Student: The target is a eukaryotic peptidylprolyl isomerase: MGYEKEVLAEGSGPTPQKGQTVTVHCTGNLTNPTRKFWSTKDTNTPFSFAIGLGKVIRGWDEGVATMKKGEVARLIMTGDYAYGAAGFPAWGIGPNATLMFEMEVLEIK

The starting nanobody is: EVQLLESGGGEVQPGGSLRLSCAASGFTISSSDVHWYRQAPGKQREWVSTILINGKIRYAESVKGRFTISRDNAKNTLYLQMSSLRAEDTAVYYCARIHIGRINPSVWGQGTLVTVKP

Computed backbone of the complex, before any changes:
């Protein structure tokens, strides 16, 4: 299945090219039921990563690649696009958990 | 460059205690999500405990109540206080920095061996 995207606020300009550094605000949620497990806003510290290079979970690499600067979207991703069978126990993410990330693209460089 | 150096391992009797240290360089412990992992001989590396940037702490069920994670921001050092040690705690212990969204830590330390004698 991969991921689904719901745009909450439109951005402008081009989407990121492979290898560019994207800076985001992001809130991560478990699903069924929805429950926040982490947010960059909790520490007011945006997160930066090089997109399209497999350095982050697949749903981020593919989902954020469709987003423009200033865009806010919900990305809902199945486990195989997130942490898979291993999960990420440090964050309470169980095996094959479906995750929802509310992403805001702050900068593309 | 990011480096992690674990220390404090050794031999201990069942029921004993040890305190592990992880000195960090190239990044600030207080600005990172930092973790302890361990790997027993012939087994896969497993998560032990985490202290998040905001101070929230989590433990694997197998160590809950026996291990305590902490950090000293002035020394840029992560700690794991282990008590009530058991034979199954015998492993090489590693610290790591891993942010949510990332797949792997940027670097693992060389580890420190903890041996709980039968």
């Amino acid at each position: 299945m991969g991921y689904e995207k719901e745009v909450l606020a439109e951005g402008s300009g081009p989407t990121p090219q492979k290898g560019q550094t994207v800076t985001v605000h992001c809130t991560g949620n478990l699903t069924n039921p929805t429950r926040k497990f982490w947010s960059t806003k909790d520490t007011n510290t945006p997160f930066s990563f090089a997109i399209g290079l497999g350095k982050v979970i697949r749903g981020w690499d593919e989902g954020v690649a469709t987003m423009k600067k200033g865009e806010v979207a919900r990305l809902i991703m199945t486990g195989d696009y997130a942490y898979g069978a291993a999960g990420f126990p440090a964050w309470g993410i169980g095996p094959n958990a479906t995750l929802m990330f509310e992403m805001e693209v702050l900068e593309i460089k | 460059e990011v480096q992690l150096l674990e220390s404090g391992g050794g031999e201990v009797q069942p029921g004993g205690s040890l305190r592990l240290s992880c000195a960090a360089s190239g990044f600030t412990i207080s600005s990172s999500d930092v973790h302890w992992y361990r790997q027993a001989p012939g087994k896969q590396r497993e998560w032990v405990s985490t202290i998040l940037i905001n101070g929230k702490i989590r433990y694997a069920e197998s160590v809950k109540g026996r291990f305590t994670i902490s950090r000293d921001n002035a020394k840029n050092t992560l700690y794991l206080q282990m008590s009530s040690l058991r034979a199954e705690d015998t492993a090489v212990y590693y610290c790591a920095r891993i942010h949510i969204g990332r797949i792997n830590p940027s670097v693992w330390g060389q580890g420190t061996l903890v041996t709980v004698k039968p």

Tutor: All the structures and outcomes we discuss come from computation, and none has been measured in the laboratory.

Student: Numbering sequentially along each chain, take I100F+R102W in the binder's CDR3. Ile100 touches target Phe37, Trp38, Tyr83, Phe88 and Trp91. Arg102 lies against target Phe47 and hydrogen-bonds to Ser48's backbone and to Tyr83. What happens?

Tutor: Computed binding is about the same, so the starting design remains the parent. Phe100 additionally reaches target Ile93 and Phe101, while Trp102 touches Phe47 and Lys55 but loses the hydrogen bonds. A gain may offset a loss, or both mutations may be neutral.

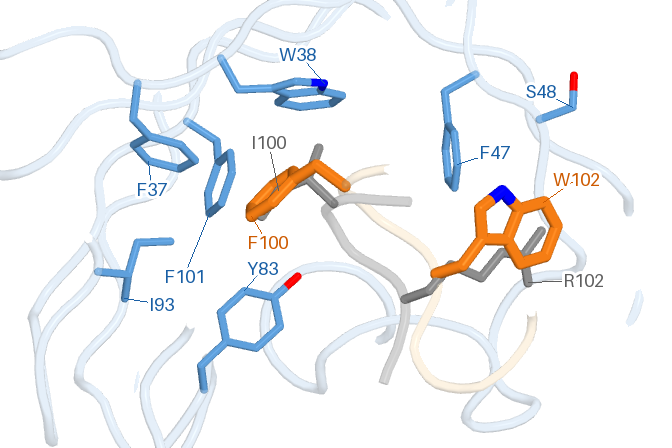
I100F+R102W, with old side chains in gray, new ones in orange, and target residues including Trp38, Phe47 and Tyr83 in blue. These views use one predicted model apiece and draw its polar contacts as dashes; the description keeps to bonds found in a majority of the models.

Student: What about T50M+R58Q in CDR2? Thr50 touches target Ala90, and Arg58 rests on Ala90 and Trp91 while hydrogen-bonding to the backbone of Pro89 and Ala90.

Tutor: This candidate is far less likely to bind, by the model. It cannot be placed reliably on the target, so its contacts are unknown. Methionine may crowd the target loop, or the shorter glutamine may miss arginine's hydrogen bonds.

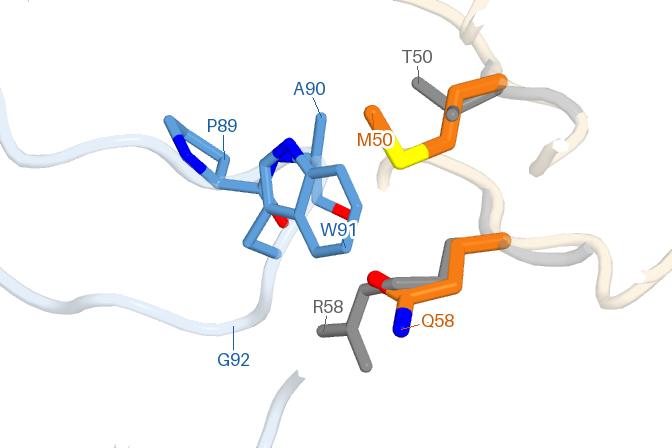
T50M+R58Q laid onto the parent's pose, beside target Pro89, Ala90, Trp91 and Gly92.

Student: And H99Y+I100F? In CDR3, His99 contacts target Trp38 and Phe47, and Ile100 sits in that cluster of aromatic rings.

Tutor: The calculation disfavors the pair. Tyr99 only grazes target Phe47 and leaves Trp38, while Phe100 again reaches Ile93 and Phe101. Lost packing at binder position 99 is a plausible cost, though neither mutation is tested alone.

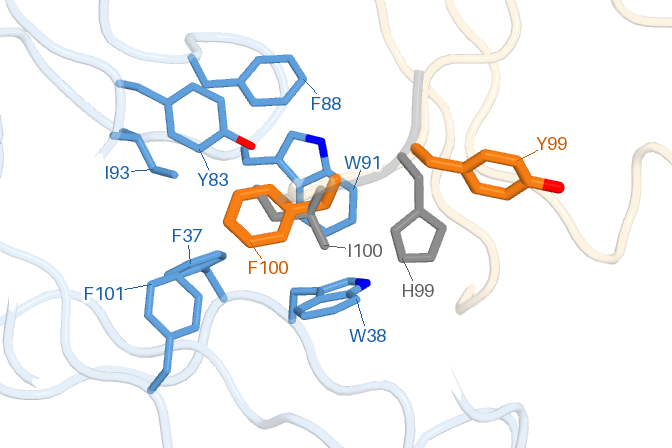
H99Y+I100F, with target residues including Phe37, Trp38, Phe88 and Trp91.

Student: How does L52F+I100P fare? Leu52 in CDR2 leans on target Trp91, one of the rings surrounding the binder's Ile100.

Tutor: It is expected to reduce affinity. Phe52 still meets target Trp91, but Pro100 keeps only Trp38 and Trp91, and binder Arg102 loses its hydrogen bond to Ser48. Proline is compact and restricts the backbone, so it may both underfill the site and distort CDR3.

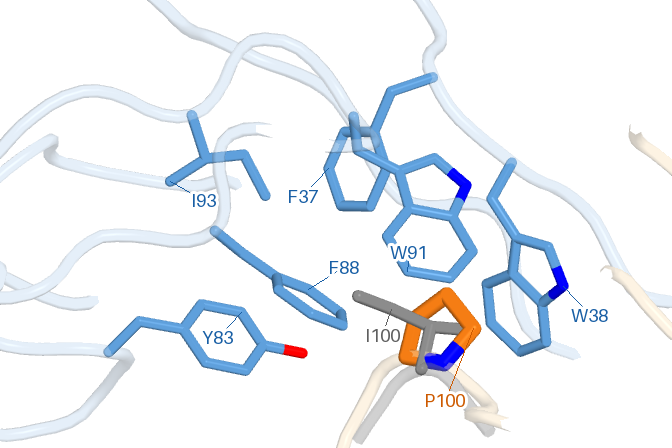
I100P among target Phe37, Trp38, Tyr83, Phe88, Trp91 and Ile93.

Student: Suppose L52F comes alone, changing just the leucine that touches target Trp91?

Tutor: Computed binding goes up, and this candidate becomes the parent. Phe52 covers target Ala90 as well as Trp91, although binder Asp33 loses touch with Trp91. A broad, flat ring probably fits this nonpolar stretch better. The result also points to proline as the problem in the previous pair.

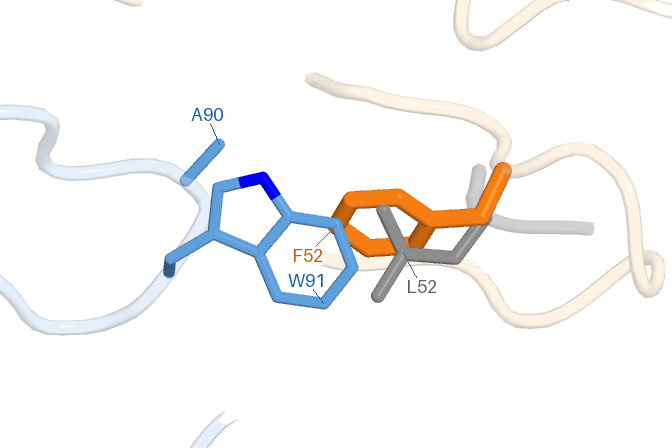
L52F beside target Ala90 and Trp91.

Student: What does G101I+N104D do in CDR3? Gly101 uses its backbone to hydrogen-bond with target Ile57 and Tyr83, while Asn104 has no steady contact.

Tutor: The pair is predicted to improve binding and is carried forward. Ile101 keeps the backbone bond to target Ile57 and nestles against Trp38, Phe47, Val56, Trp60 and Phe101. The bond to Tyr83 now comes from the backbone of binder Ile100, which stops packing against that ring. Asp104 forms a salt bridge with target Lys55. Filling a hydrophobic pocket that glycine leaves empty and pairing opposite charges could both help, but their shares cannot be separated.

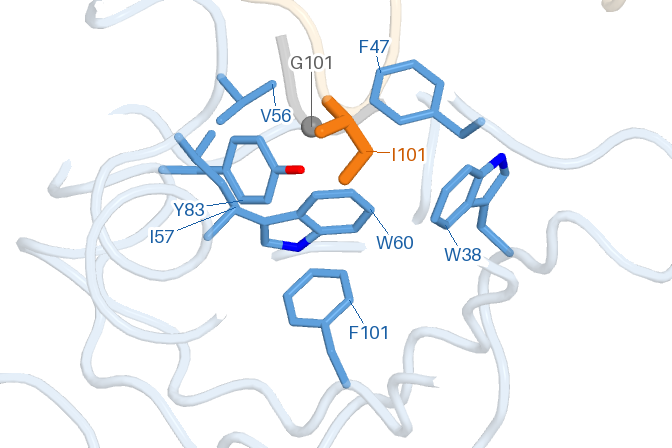
G101I with target Trp38, Phe47, Val56, Ile57, Trp60, Tyr83 and Phe101.

Student: In this parent, Arg102 lies on target Phe47 and hydrogen-bonds to the Ser48 backbone. What comes of R102M?

Tutor: The calculation shows no clear difference, so arginine stays. Met102 keeps the contact with target Phe47 without the hydrogen bond, and binder Arg58 picks up packing against Ala90. The Ser48 bond therefore seems dispensable, at least when a long nonpolar side chain takes over.

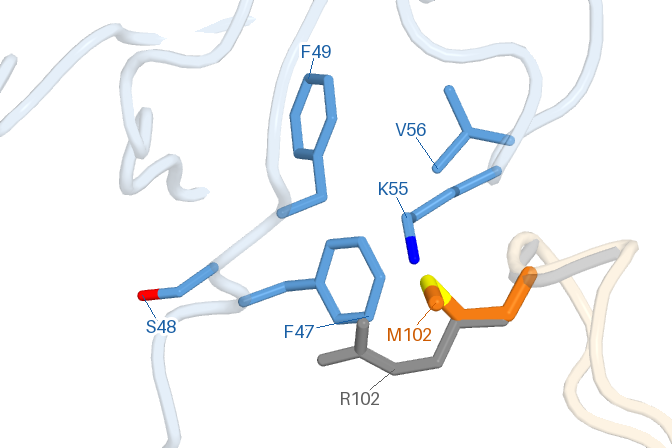
R102M near target Phe47, Ser48, Phe49, Lys55 and Val56.

Student: And D104W, at the aspartate that pairs with target Lys55?

Tutor: Computed binding goes down. Trp104 rests against the lysine but cannot form a salt bridge. Since this mutation stands alone, it suggests that a complementary charge is worth more here than a large contact surface.

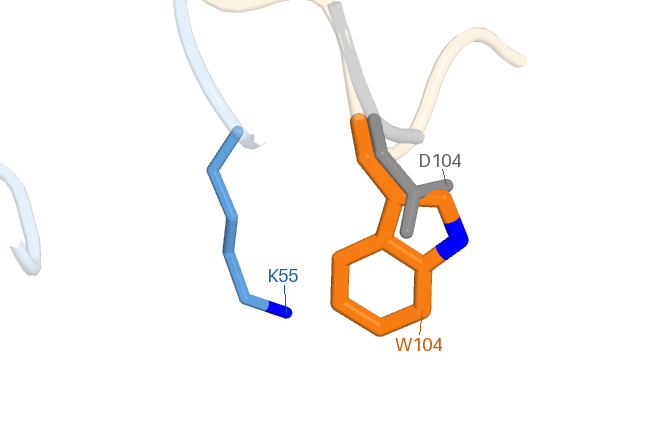
D104W beside target Lys55.

Student: What about I100L? Ile100 currently touches target Phe37, Trp38, Phe88 and Trp91, with its backbone hydrogen-bonded to Tyr83.

Tutor: This mutation is expected to enhance affinity, giving a new parent. Leu100 retains all those interactions and also packs against target Tyr83. Leucine has the same volume as isoleucine but branches farther from the backbone, so the gain probably reflects a closer match in shape.

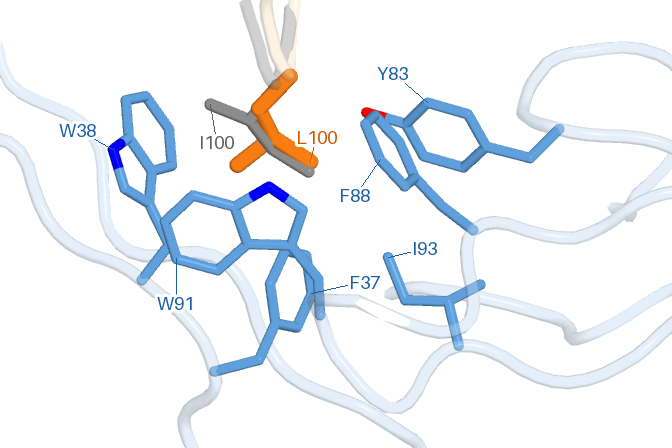
I100L among target Phe37, Trp38, Tyr83, Phe88, Trp91 and Ile93.

Student: Consider L100F+R102Y. Leu100 sits among those same target rings, and Arg102 still meets target Phe47 and Ser48.

Tutor: The calculation strongly disfavors this candidate. Phe100 adds target Ile93, and Tyr102 adds Val56 while preserving the Ser48 bond, though binder His99 loses Phe47. Those contacts do not explain so large a drop. Two bulky rings might strain the loop, but that is conjecture.

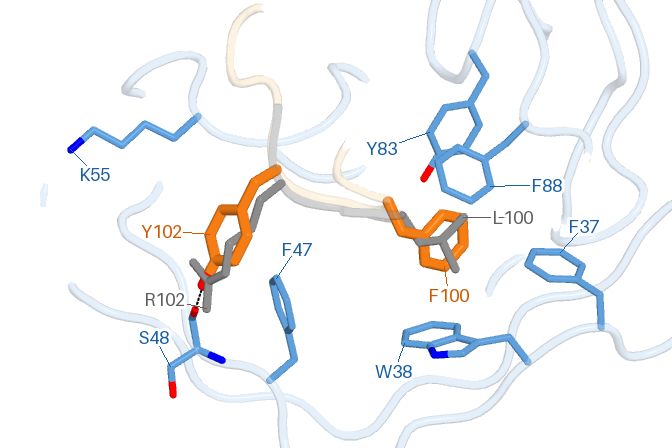
L100F+R102Y, with target residues including Trp38, Phe47, Ser48 and Tyr83.

Student: How about I101W? Ile101 contacts target Trp38, Phe47, Val56, Trp60 and Phe101, and shares a backbone hydrogen bond with Ile57.

Tutor: It is predicted to impair binding severely. Trp101 still touches target Trp38, Phe47 and Trp60, but loses Val56, Phe101 and the Ile57 bond. Nearby, binder His99 comes off Phe47 and Arg102 loses its bond to Ser48. Tryptophan appears too large for the pocket and probably displaces the loop.

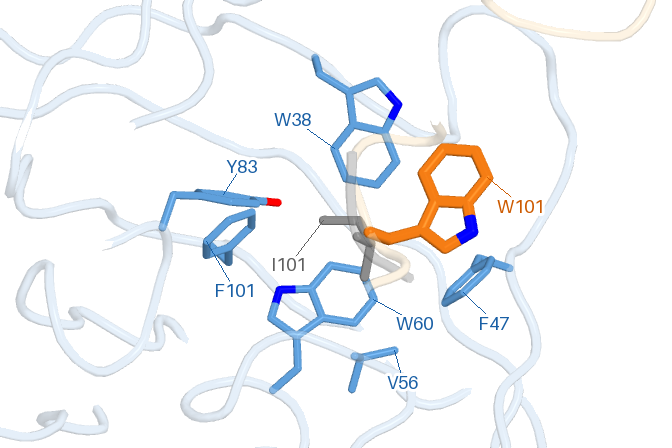
I101W with target Trp38, Phe47, Val56, Trp60, Tyr83 and Phe101.

Student: What happens with R102K, replacing the arginine that rests on target Phe47 and bonds to Ser48?

Tutor: By the model, the candidate is less likely to bind. Lys102 keeps target Phe47 and loses the hydrogen bond. Methionine loses it too without a clear penalty, so that cannot be the whole reason. Perhaps lysine pays for bringing a charge to the interface without a partner, a cost that neutral methionine avoids.

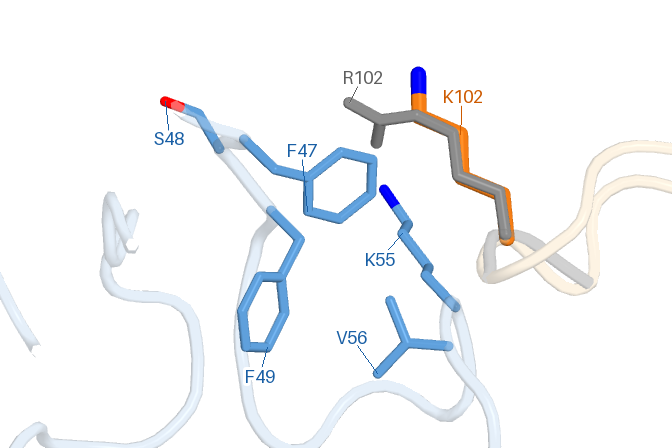
R102K near target Phe47, Ser48, Phe49, Lys55 and Val56.

Student: And I98L+I103V in CDR3? Ile98 touches target Phe88. Ile103 lies along target Lys55, Val56 and Ile57, with a backbone-to-backbone hydrogen bond to Lys55.

Tutor: The pair is favored by the calculation, and both mutations enter the parent. Leu98 only brushes target Phe88, while Val103 keeps the same partners and hydrogen bond. The contacts offer no clear explanation, and neither mutation can be credited individually.

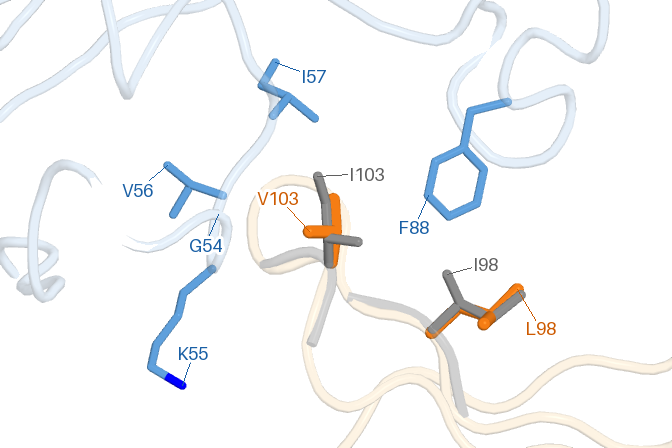
I98L+I103V with target Gly54, Lys55, Val56, Ile57 and Phe88.

Student: Back in CDR2, Thr50 sits against target Ala90. What does T50F do?

Tutor: Computed binding falls sharply. Phe50 touches target Ala90, but binder Phe52 no longer does, suggesting that the rings compete for limited room. Crowding would also fit the earlier candidate containing Met50, although Arg58 changes there as well.

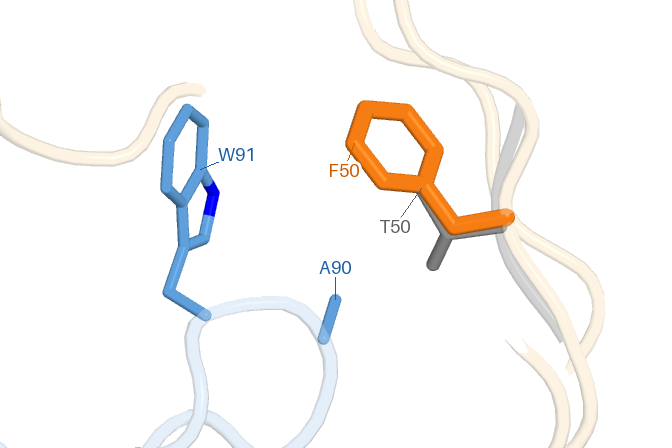
T50F beside target Ala90 and Trp91.

Student: What about F52Y+L100I? Phe52 covers target Ala90 and Trp91, and Leu100 contacts the target's aromatic cluster, including Tyr83.

Tutor: Together they are expected to reduce affinity. Tyr52 stays on target Trp91 but trades packing against Ala90 for a hydrogen bond to its backbone. Ile100 keeps its backbone bond to target Tyr83 while losing the packing there. Undoing the favored I100L likely contributes, which leaves tyrosine's own effect uncertain.

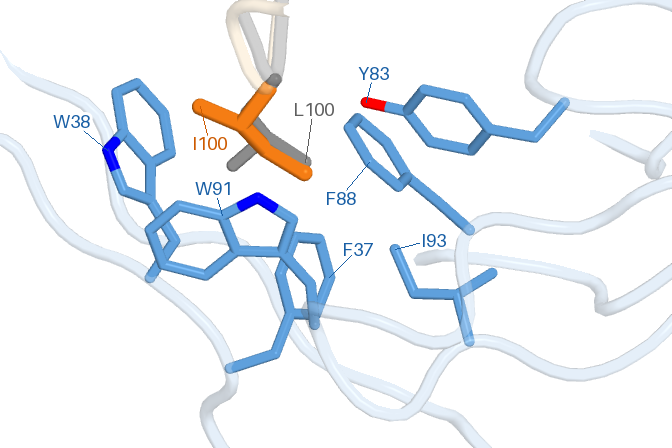
L100I among target Phe37, Trp38, Tyr83, Phe88, Trp91 and Ile93.

Student: How does I101R fare? Ile101 occupies the pocket around target Val56 and Trp60, with its backbone bonded to Ile57.

Tutor: The model makes this candidate much less likely to bind, so the parent stands. No dependable bound arrangement emerges from which to read contacts. The probable difficulty is burying a long, charged side chain in a pocket lined with nonpolar groups.

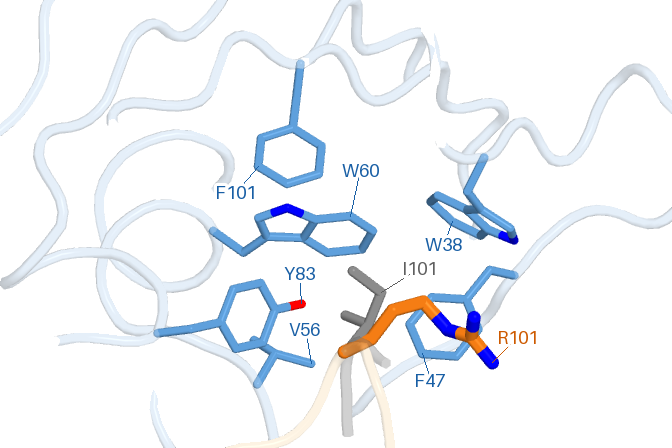
I101R with target Trp38, Phe47, Val56, Trp60, Tyr83 and Phe101.

Student: Which design comes out best overall?

Tutor: The one carrying L52F+I98L+L100+I101 in its loops along with Val103 and Asp104, or in full, L52F+I98L+I100L+G101I+I103V+N104D. Its computed binding is far better than the starting design's, and its interface is predicted with confidence. Its sequence is: EVQLLESGGGEVQPGGSLRLSCAASGFTISSSDVHWYRQAPGKQREWVSTIFINGKIRYAESVKGRFTISRDNAKNTLYLQMSSLRAEDTAVYYCARLHLIRVDPSVWGQGTLVTVKP

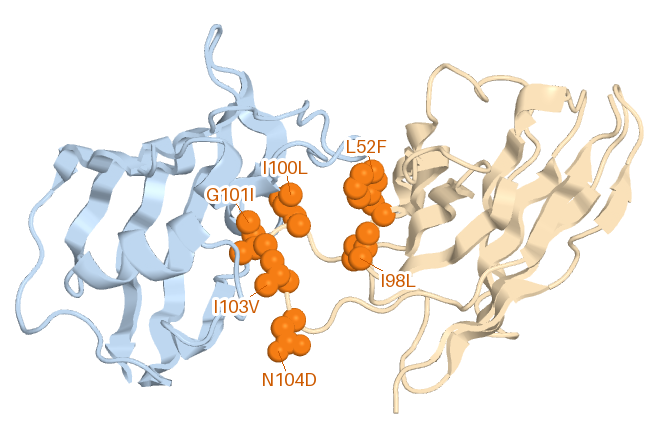
The whole final complex, with the target in pale blue, the binder in pale orange, and side chains that differ from the start as orange spheres.

Student: So what does this target want from a binder?

Tutor: The predictions favor a CDR3 that fits medium-sized aliphatic side chains into the target's aromatic site. Leu100 sits among target Phe37, Trp38, Tyr83, Phe88 and Trp91, Ile101 reaches toward Val56 and Trp60, and Val103 lies along Lys55 to Ile57. Backbone hydrogen bonds from these binder residues to target Tyr83, Ile57 and Lys55 appear to hold the loop in place.

At binder position 102, arginine or methionine suits target Phe47. At 104, aspartate is preferred to tryptophan, although its salt bridge is not among the final model's contacts. A second patch, on target Pro89 to Trp91, favors the binder's Phe52 ring beside a small Thr50, supported by framework Trp47 and a hydrogen bond from Arg58.

The calculations argue against bulk at binder position 50, tryptophan or arginine at 101, and lysine at 102. Proline at 100 is probably harmful, and phenylalanine there, tried only in pairs, never accompanies a gain despite touching more of the target. Overall, the predictions favor side chains that match each pocket's shape while preserving the loop's backbone hydrogen bonds.